A binder at this site had to cover exposed hydrophobic side chains while accommodating the charged and polar groups beside them, across a surface built from both helices and loops. The target was an RNA-binding protein from Mesorhizobium, or possibly one domain of it, and the binder was a nanobody. All structures and binding outcomes described here were computed, not measured.

Target sequence: MPFSRYNGVFEPADLELLQRVFNQLCYERRLAQKDREQREDLATQIIREFNSGTTDEADLLQAFSRRHRRA

Starting nanobody, numbered sequentially rather than by an antibody scheme: QVQLVESGGGVVQPGRSLRLSCAASGFTVSSALMGWYRQAPGKQRELVARIFRSGGSTNYADSVKGRFTISRDNSKNTMYLQMNSLKPEDTAVYYCAAVVKGEGEPYSYHWGQGTQVTVSS

The two are predicted to dock like this:
């Protein structure tokens, strides 16, 4: 679980939310456990967005739900 | 590398104020999610206040809302907790924490060693 190492700094509800967003996006993008680099990159991007103040699940999903942004 | 050093704790009477400082090195305080946590004897560590990177939105625990204010001073690379109207139930060890991204690494979290706040009549 890419967010479990942040236990104690993120509230339990935040960790659950981040995990749900990550799982949904991995499903939508067909990222399997073997896609380690893409999964880690996605987790990093989700944390960056959350740390900027986007803490609502729908807003987080919206930020990433379309195709990943072009460069 | 990343270091967080708390200061400003002490023993005060109820109704008085204290200001805690968290001096940061190894990262810029405006670039990280940071927060204050506390742990009283026999209780679990709890979030007191946090401040998000850039833009600086904040969250507070209900028990401190209206009495405590989190802030940062980017020029001193320091985060603060202004604690007004202190109560005996605010007695705890207070910790600062940060969620930081290292170069070429995933996000990590860091804790200070804590500073004791005692509110006693």
């Amino acid at each position: 679980m890419p967010f479990s190492r942040y236990n104690g700094v993120f509230e339990p509800a935040d960790l659950e939310l981040l995990q749900r967003v990550f799982n949904q996006l991995c499903y939508e993008r067909r990222l399997a456990q073997k896609d380690r680099e893409q999964r880690e990159d996605l987790a990093t991007q989700i944390i960056r967005e959350f740390n900027s103040g986007t803490t609502d699940e729908a807003d987080l999903l919206q930020a990433f739900s379309r195709r990943h942004r072009r460069a | 590398q990343v270091q967080l050093v708390e200061s400003g704790g002490g023993v005060v009477q109820p109704g008085r104020s204290l200001r805690l400082s968290c001096a940061a090195s190894g990262f810029t305080v405006s670039s990280a999610l940071m927060g204050w946590y506390r742990q009283a004897p026999g209780k679990q560590r709890e979030l007191v206040a946090r401040i998000f990177r850039s833009g600086g939105s904040t969250n507070y625990a209900d028990s401190v809302k209206g009495r405590f204010t989190i802030s940062r001073d980017n020029s001193k690379n320091t985060m603060y907790l202004q604690m007004n109207s202190l109560k005996p139930e605010d007695t705890a060890v207070y910790y600062c924490a940060a969620v930081v991204k290292g170069e070429g690494e995933p996000y990590s979290y860091h804790w200070g060693q804590g500073t004791q706040v005692t509110v006693s009549s």

In the starting model, the binder's CDR2 lay against target residues 50 to 55 and formed a salt bridge with target D14. CDR3 spanned the target's N-terminal segment and the helix bearing T44, I47 and R48. Binder L33, in CDR1, touched target F10 and N51, while framework residues met the target loop from G8 to E11.

The first candidate carried F to H at position 52: a worse binder by prediction. In CDR2, the phenylalanine had rested against target F50, N51, S52, G53 and T55, where a helix gives way to a loop. Histidine keeps a flat ring but is smaller and more polar, and probably covered this patch less well. The variant could not be placed reliably on the target.

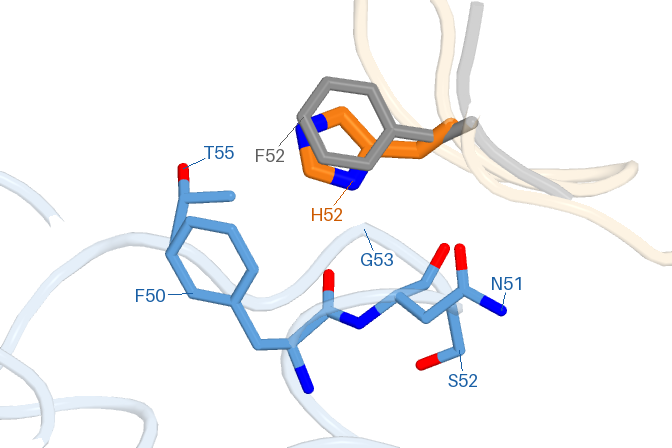
F to H at position 52, with the old side chain in gray, the new one in orange, and target F50, N51, S52, G53 and T55 in blue. The close-ups each come from a single predicted structure, whose polar contacts are dashed; the text goes by what most predictions agree on, which may be fewer bonds.

If tested, F to L at position 52 was expected to come out behind the running best, still the starting design. No dependable binding geometry emerged. Leucine retains hydrophobic character, so the result suggested that the surface around target F50 and G53 also favored the breadth and flatness of a phenyl ring.

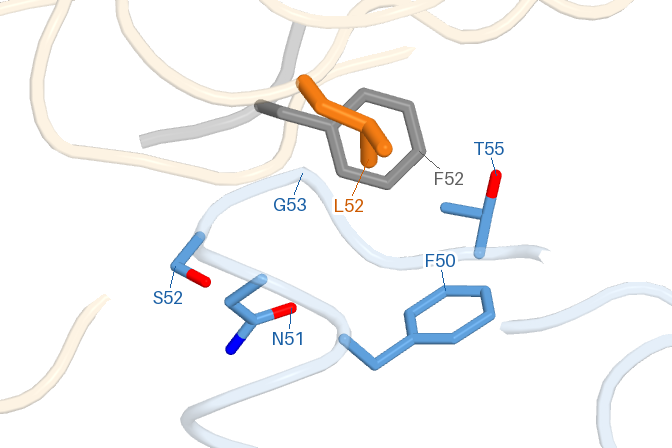
F to L at position 52, beside target F50, N51, S52, G53 and T55.

Versus the running best, R to N at position 50 was predicted to bind worse. This CDR2 arginine had supplied the salt bridge to target D14. Asparagine is neutral and much shorter, so it presumably could not replace that pairing, and the modelled complex became uncertain.

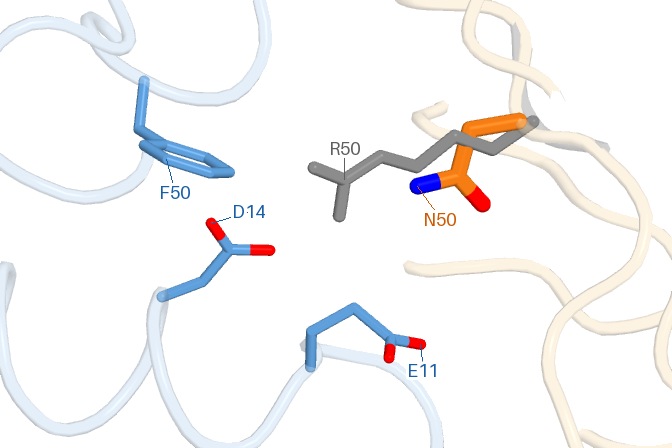
R to N at position 50, with the variant laid onto the earlier pose near target E11, D14 and F50.

The next entry was V to F at position 99, and the computed verdict was an impaired binder. The CDR3 valine had sat against target V9 and F10. A phenyl ring suits such neighbors chemically, but its bulk may have crowded the loop, a possibility that the unreliable model could not confirm.

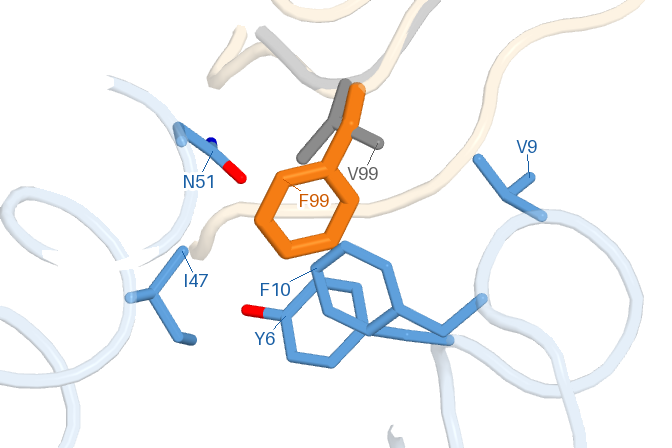
V to F at position 99, superimposed on the earlier pose with target Y6, V9, F10, I47 and N51.

Y to M at position 109 gave a better predicted binder and was carried forward. The CDR3 tyrosine had touched target R5, Y6 and V9, whereas methionine touched only V9. Binder V99 also lost target F10, and binder W111 lost target G8 and V9. A flexible, nonpolar chain may have fitted against the target valine more easily than a rigid ring, but the contacts alone did not explain the gain.

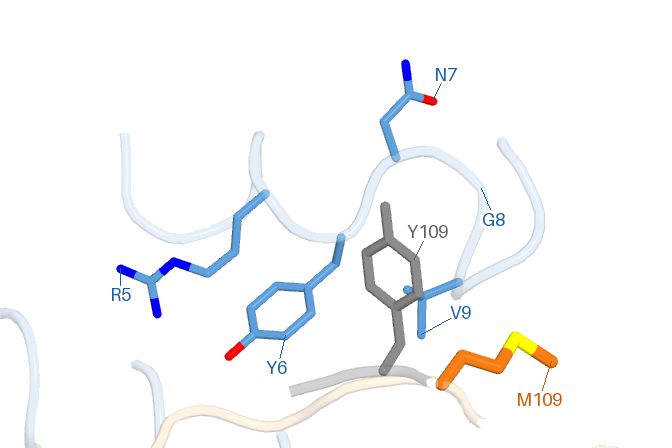
Y to M at position 109, beside target R5, Y6, N7, G8 and V9.

In a test, Y to L at position 107 would be expected to fall far behind the running best, which now carried M109. This CDR3 tyrosine had lain against target Y6, T44 and I47, with a backbone hydrogen bond to Y6. Leucine yielded no credible complex, perhaps because it was too short to span the N-terminal segment and the neighboring helix.

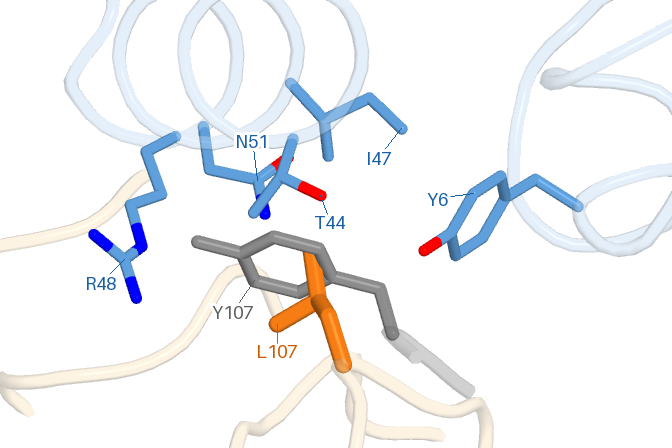
Y to L at position 107, among target Y6, T44, I47, R48 and N51.

Compared with the running best, R to Y at position 50 bound far worse in the prediction. Tyrosine can donate a hydrogen bond but has no positive charge to offer target D14. Loss of the salt bridge was the likely cause, although the variant's placement was too doubtful to assign new contacts.

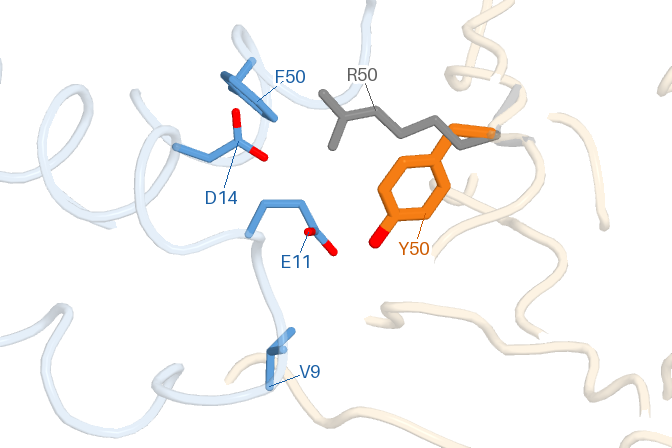
R to Y at position 50, overlaid on the earlier pose with target V9, E11, D14 and F50.

For the candidate with R to F at position 50, the verdict was impaired predicted binding. The nanobody adopted a different pose, in which the new ring met target I47 and the salt bridge to D14 was gone. A hydrophobic contact elsewhere apparently did not compensate for the charge pair, which may also have helped orient the binder.

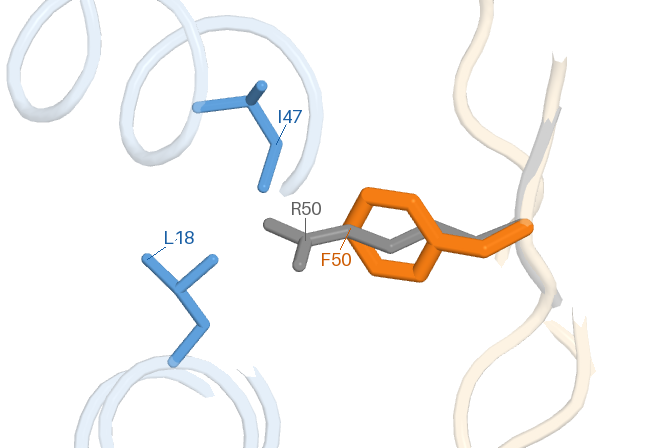
R to F at position 50, with the old binder laid onto the new pose near target L18 and I47.

F to T at position 52 produced a far worse binder in the calculation. The ring's contacts with target F50 through G53 and with T55 gave way to an unresolved arrangement. Threonine, small, polar and branched close to the backbone, probably left most of that surface uncovered.

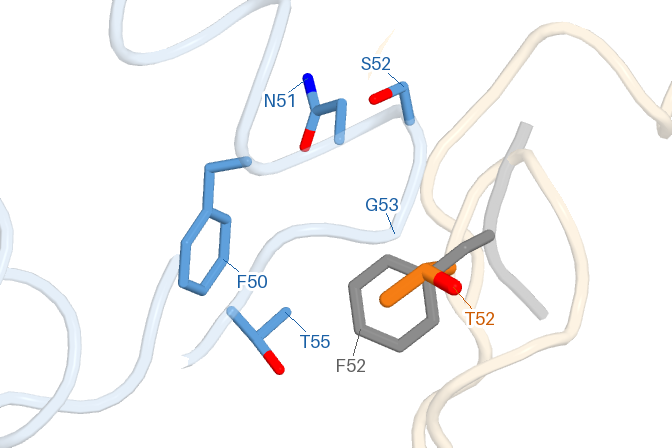
F to T at position 52, facing target F50, N51, S52, G53 and T55.

Were F to M at position 52 tested, it should by prediction trail far behind the running best. Methionine is nonpolar and close to phenylalanine in size, yet the variant found no well-defined position on the target. Its flexible chain seemed a poor substitute for a rigid aromatic face over target F50 and the adjoining turn.

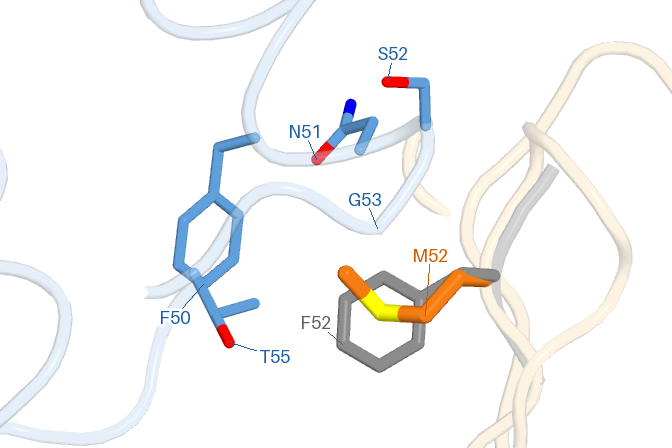
F to M at position 52, placed on the earlier pose with target F50, N51, S52, G53 and T55.

Against the running best, S to K at position 54 was predicted to bind better, and it was retained alongside M109. The CDR2 serine had made no persistent contact, whereas lysine lay against target S52 and formed a backbone-to-backbone hydrogen bond with it. Binder R53 gained a hydrogen bond to the backbone of target R48, and binder P106 reached target Y6, although binder Y107 lost its backbone hydrogen bond to Y6. No new salt bridge appeared, so the benefit plausibly came from closer seating of CDR2 at the helix end.

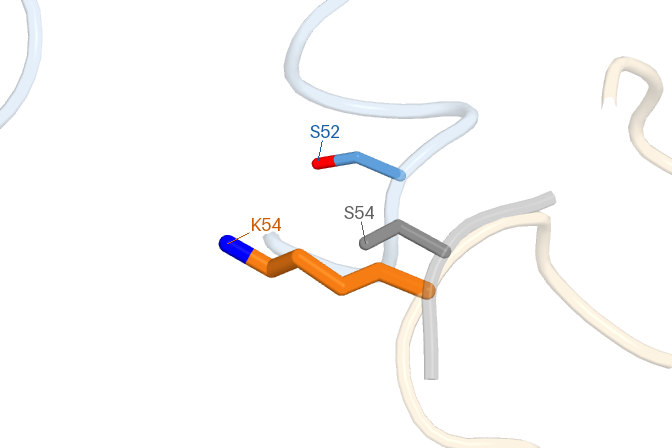
S to K at position 54, next to target S52.

The entry for Y to F at position 107 returned a computed verdict of severely impaired binding. Tyrosine had contacted target Y6 and I47 in the running best. Phenylalanine, in a different pose, lay among target L15, L18, Q19, F22, A43, I46 and I47, so a longer list of neighbors did not signal a better design. The hydroxyl may have suited the partly polar surroundings of the original site, though no hydrogen bond from it was identified.

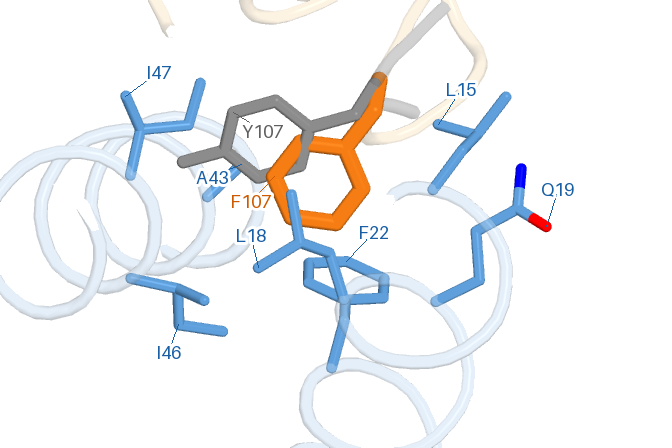
Y to F at position 107, with the old binder laid onto the new pose among target L15, L18, Q19, F22, A43, I46 and I47.

R to H at position 50 made a far worse binder, as modelled, with no trustworthy placement. Histidine is shorter than arginine and mostly uncharged near neutral pH. Like the other replacements here, it probably could not sustain the salt bridge with target D14.

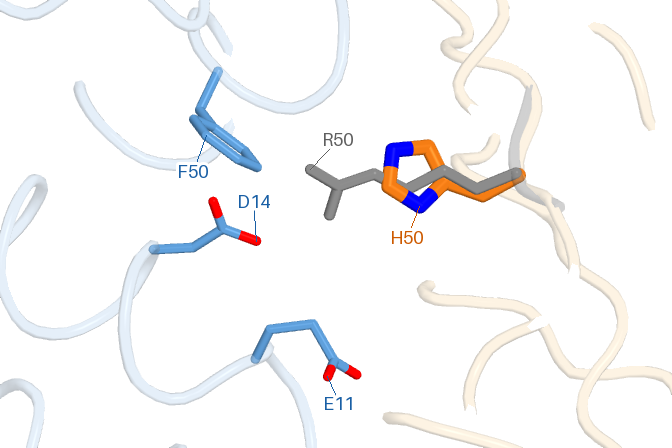
R to H at position 50, set onto the earlier pose beside target E11, D14 and F50.

Put to a test, K to N at position 54 was expected to finish behind the running best. Asparagine kept neither the packing nor the backbone hydrogen bond with target S52, and binder R53 lost its bond to the backbone of target R48. Asparagine thus resembled the original serine, suggesting that lysine's long side chain helped hold the loop where its backbone could pair with the target.

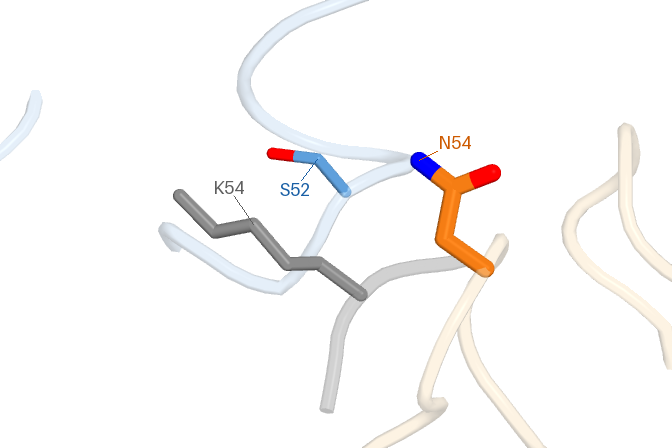
K to N at position 54, next to target S52.

Relative to the running best, A to L at position 97 was computed to bind better and was kept. At the base of CDR3, alanine had made no lasting contact, while leucine reached target V9. Binder Y37 regained its contact with V9 and its hydrogen bond to that residue's backbone, and binder M109 reached target R5. In exchange, binder V99 lost V9, and binder R53 lost its packing against target N51 and its bond to the R48 backbone. The larger aliphatic side chain probably filled space beside the target valine that alanine had left open.

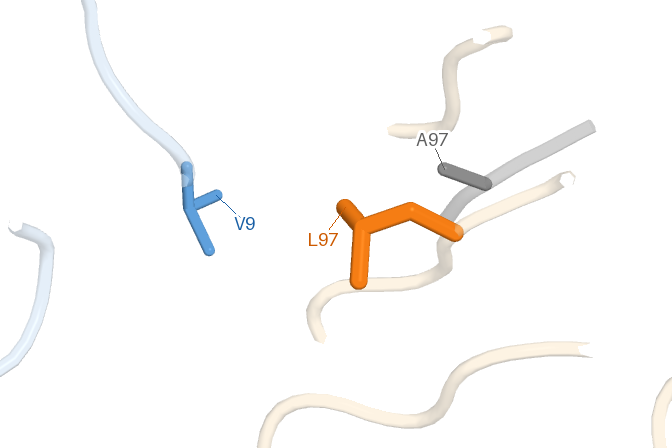
A to L at position 97, beside target V9.

For F to R at position 52, the predicted verdict was a greatly impaired binder. Phenylalanine had covered target F50, N51, G53 and T55 in the running best, and the arginine variant gave no convincing complex. A flexible, charged side chain was presumably costly to bury against this uncharged patch.

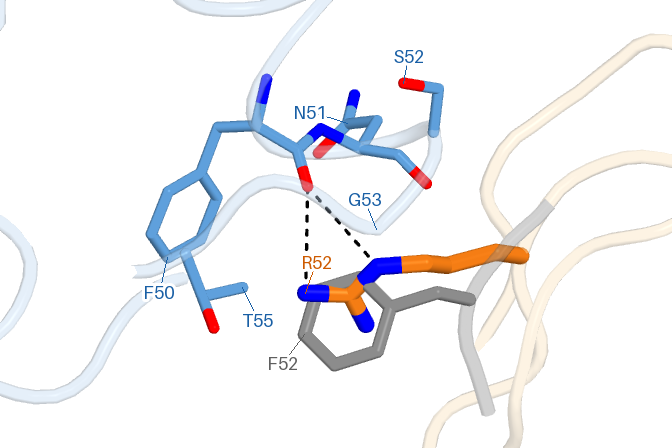
F to R at position 52, near target F50, N51, S52, G53 and T55.

The best design overall combined Y to M at position 109, S to K at position 54 and A to L at position 97. It was predicted to bind far better than the start, and its interface was modelled with confidence.

Final sequence: QVQLVESGGGVVQPGRSLRLSCAASGFTVSSALMGWYRQAPGKQRELVARIFRKGGSTNYADSVKGRFTISRDNSKNTMYLQMNSLKPEDTAVYYCLAVVKGEGEPYSMHWGQGTQVTVSS

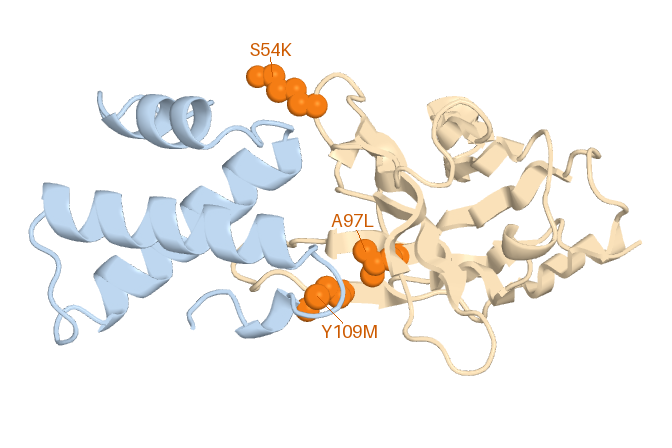
The whole final complex, with the target in pale blue, the binder in pale orange and the side chains that differ from the start as orange spheres.

Taken together, the predictions favored keeping three binder side chains: arginine at position 50 to pair with target D14, phenylalanine at 52 to cover target F50, N51, G53 and T55, and tyrosine at 107 to lie along target T44, I47 and R48. Around these, they favored lysine at 54 against target S52, and nonaromatic, hydrophobic side chains around target V9, namely leucine at 97 and methionine at 109, with framework Y37 bonding to the V9 backbone. They disfavored losing the long, positive side chain at 50, replacing the phenyl ring at 52 even with another nonpolar group, giving up the ring or just the hydroxyl at 107, using a short polar residue at 54, and enlarging valine to phenylalanine at 99.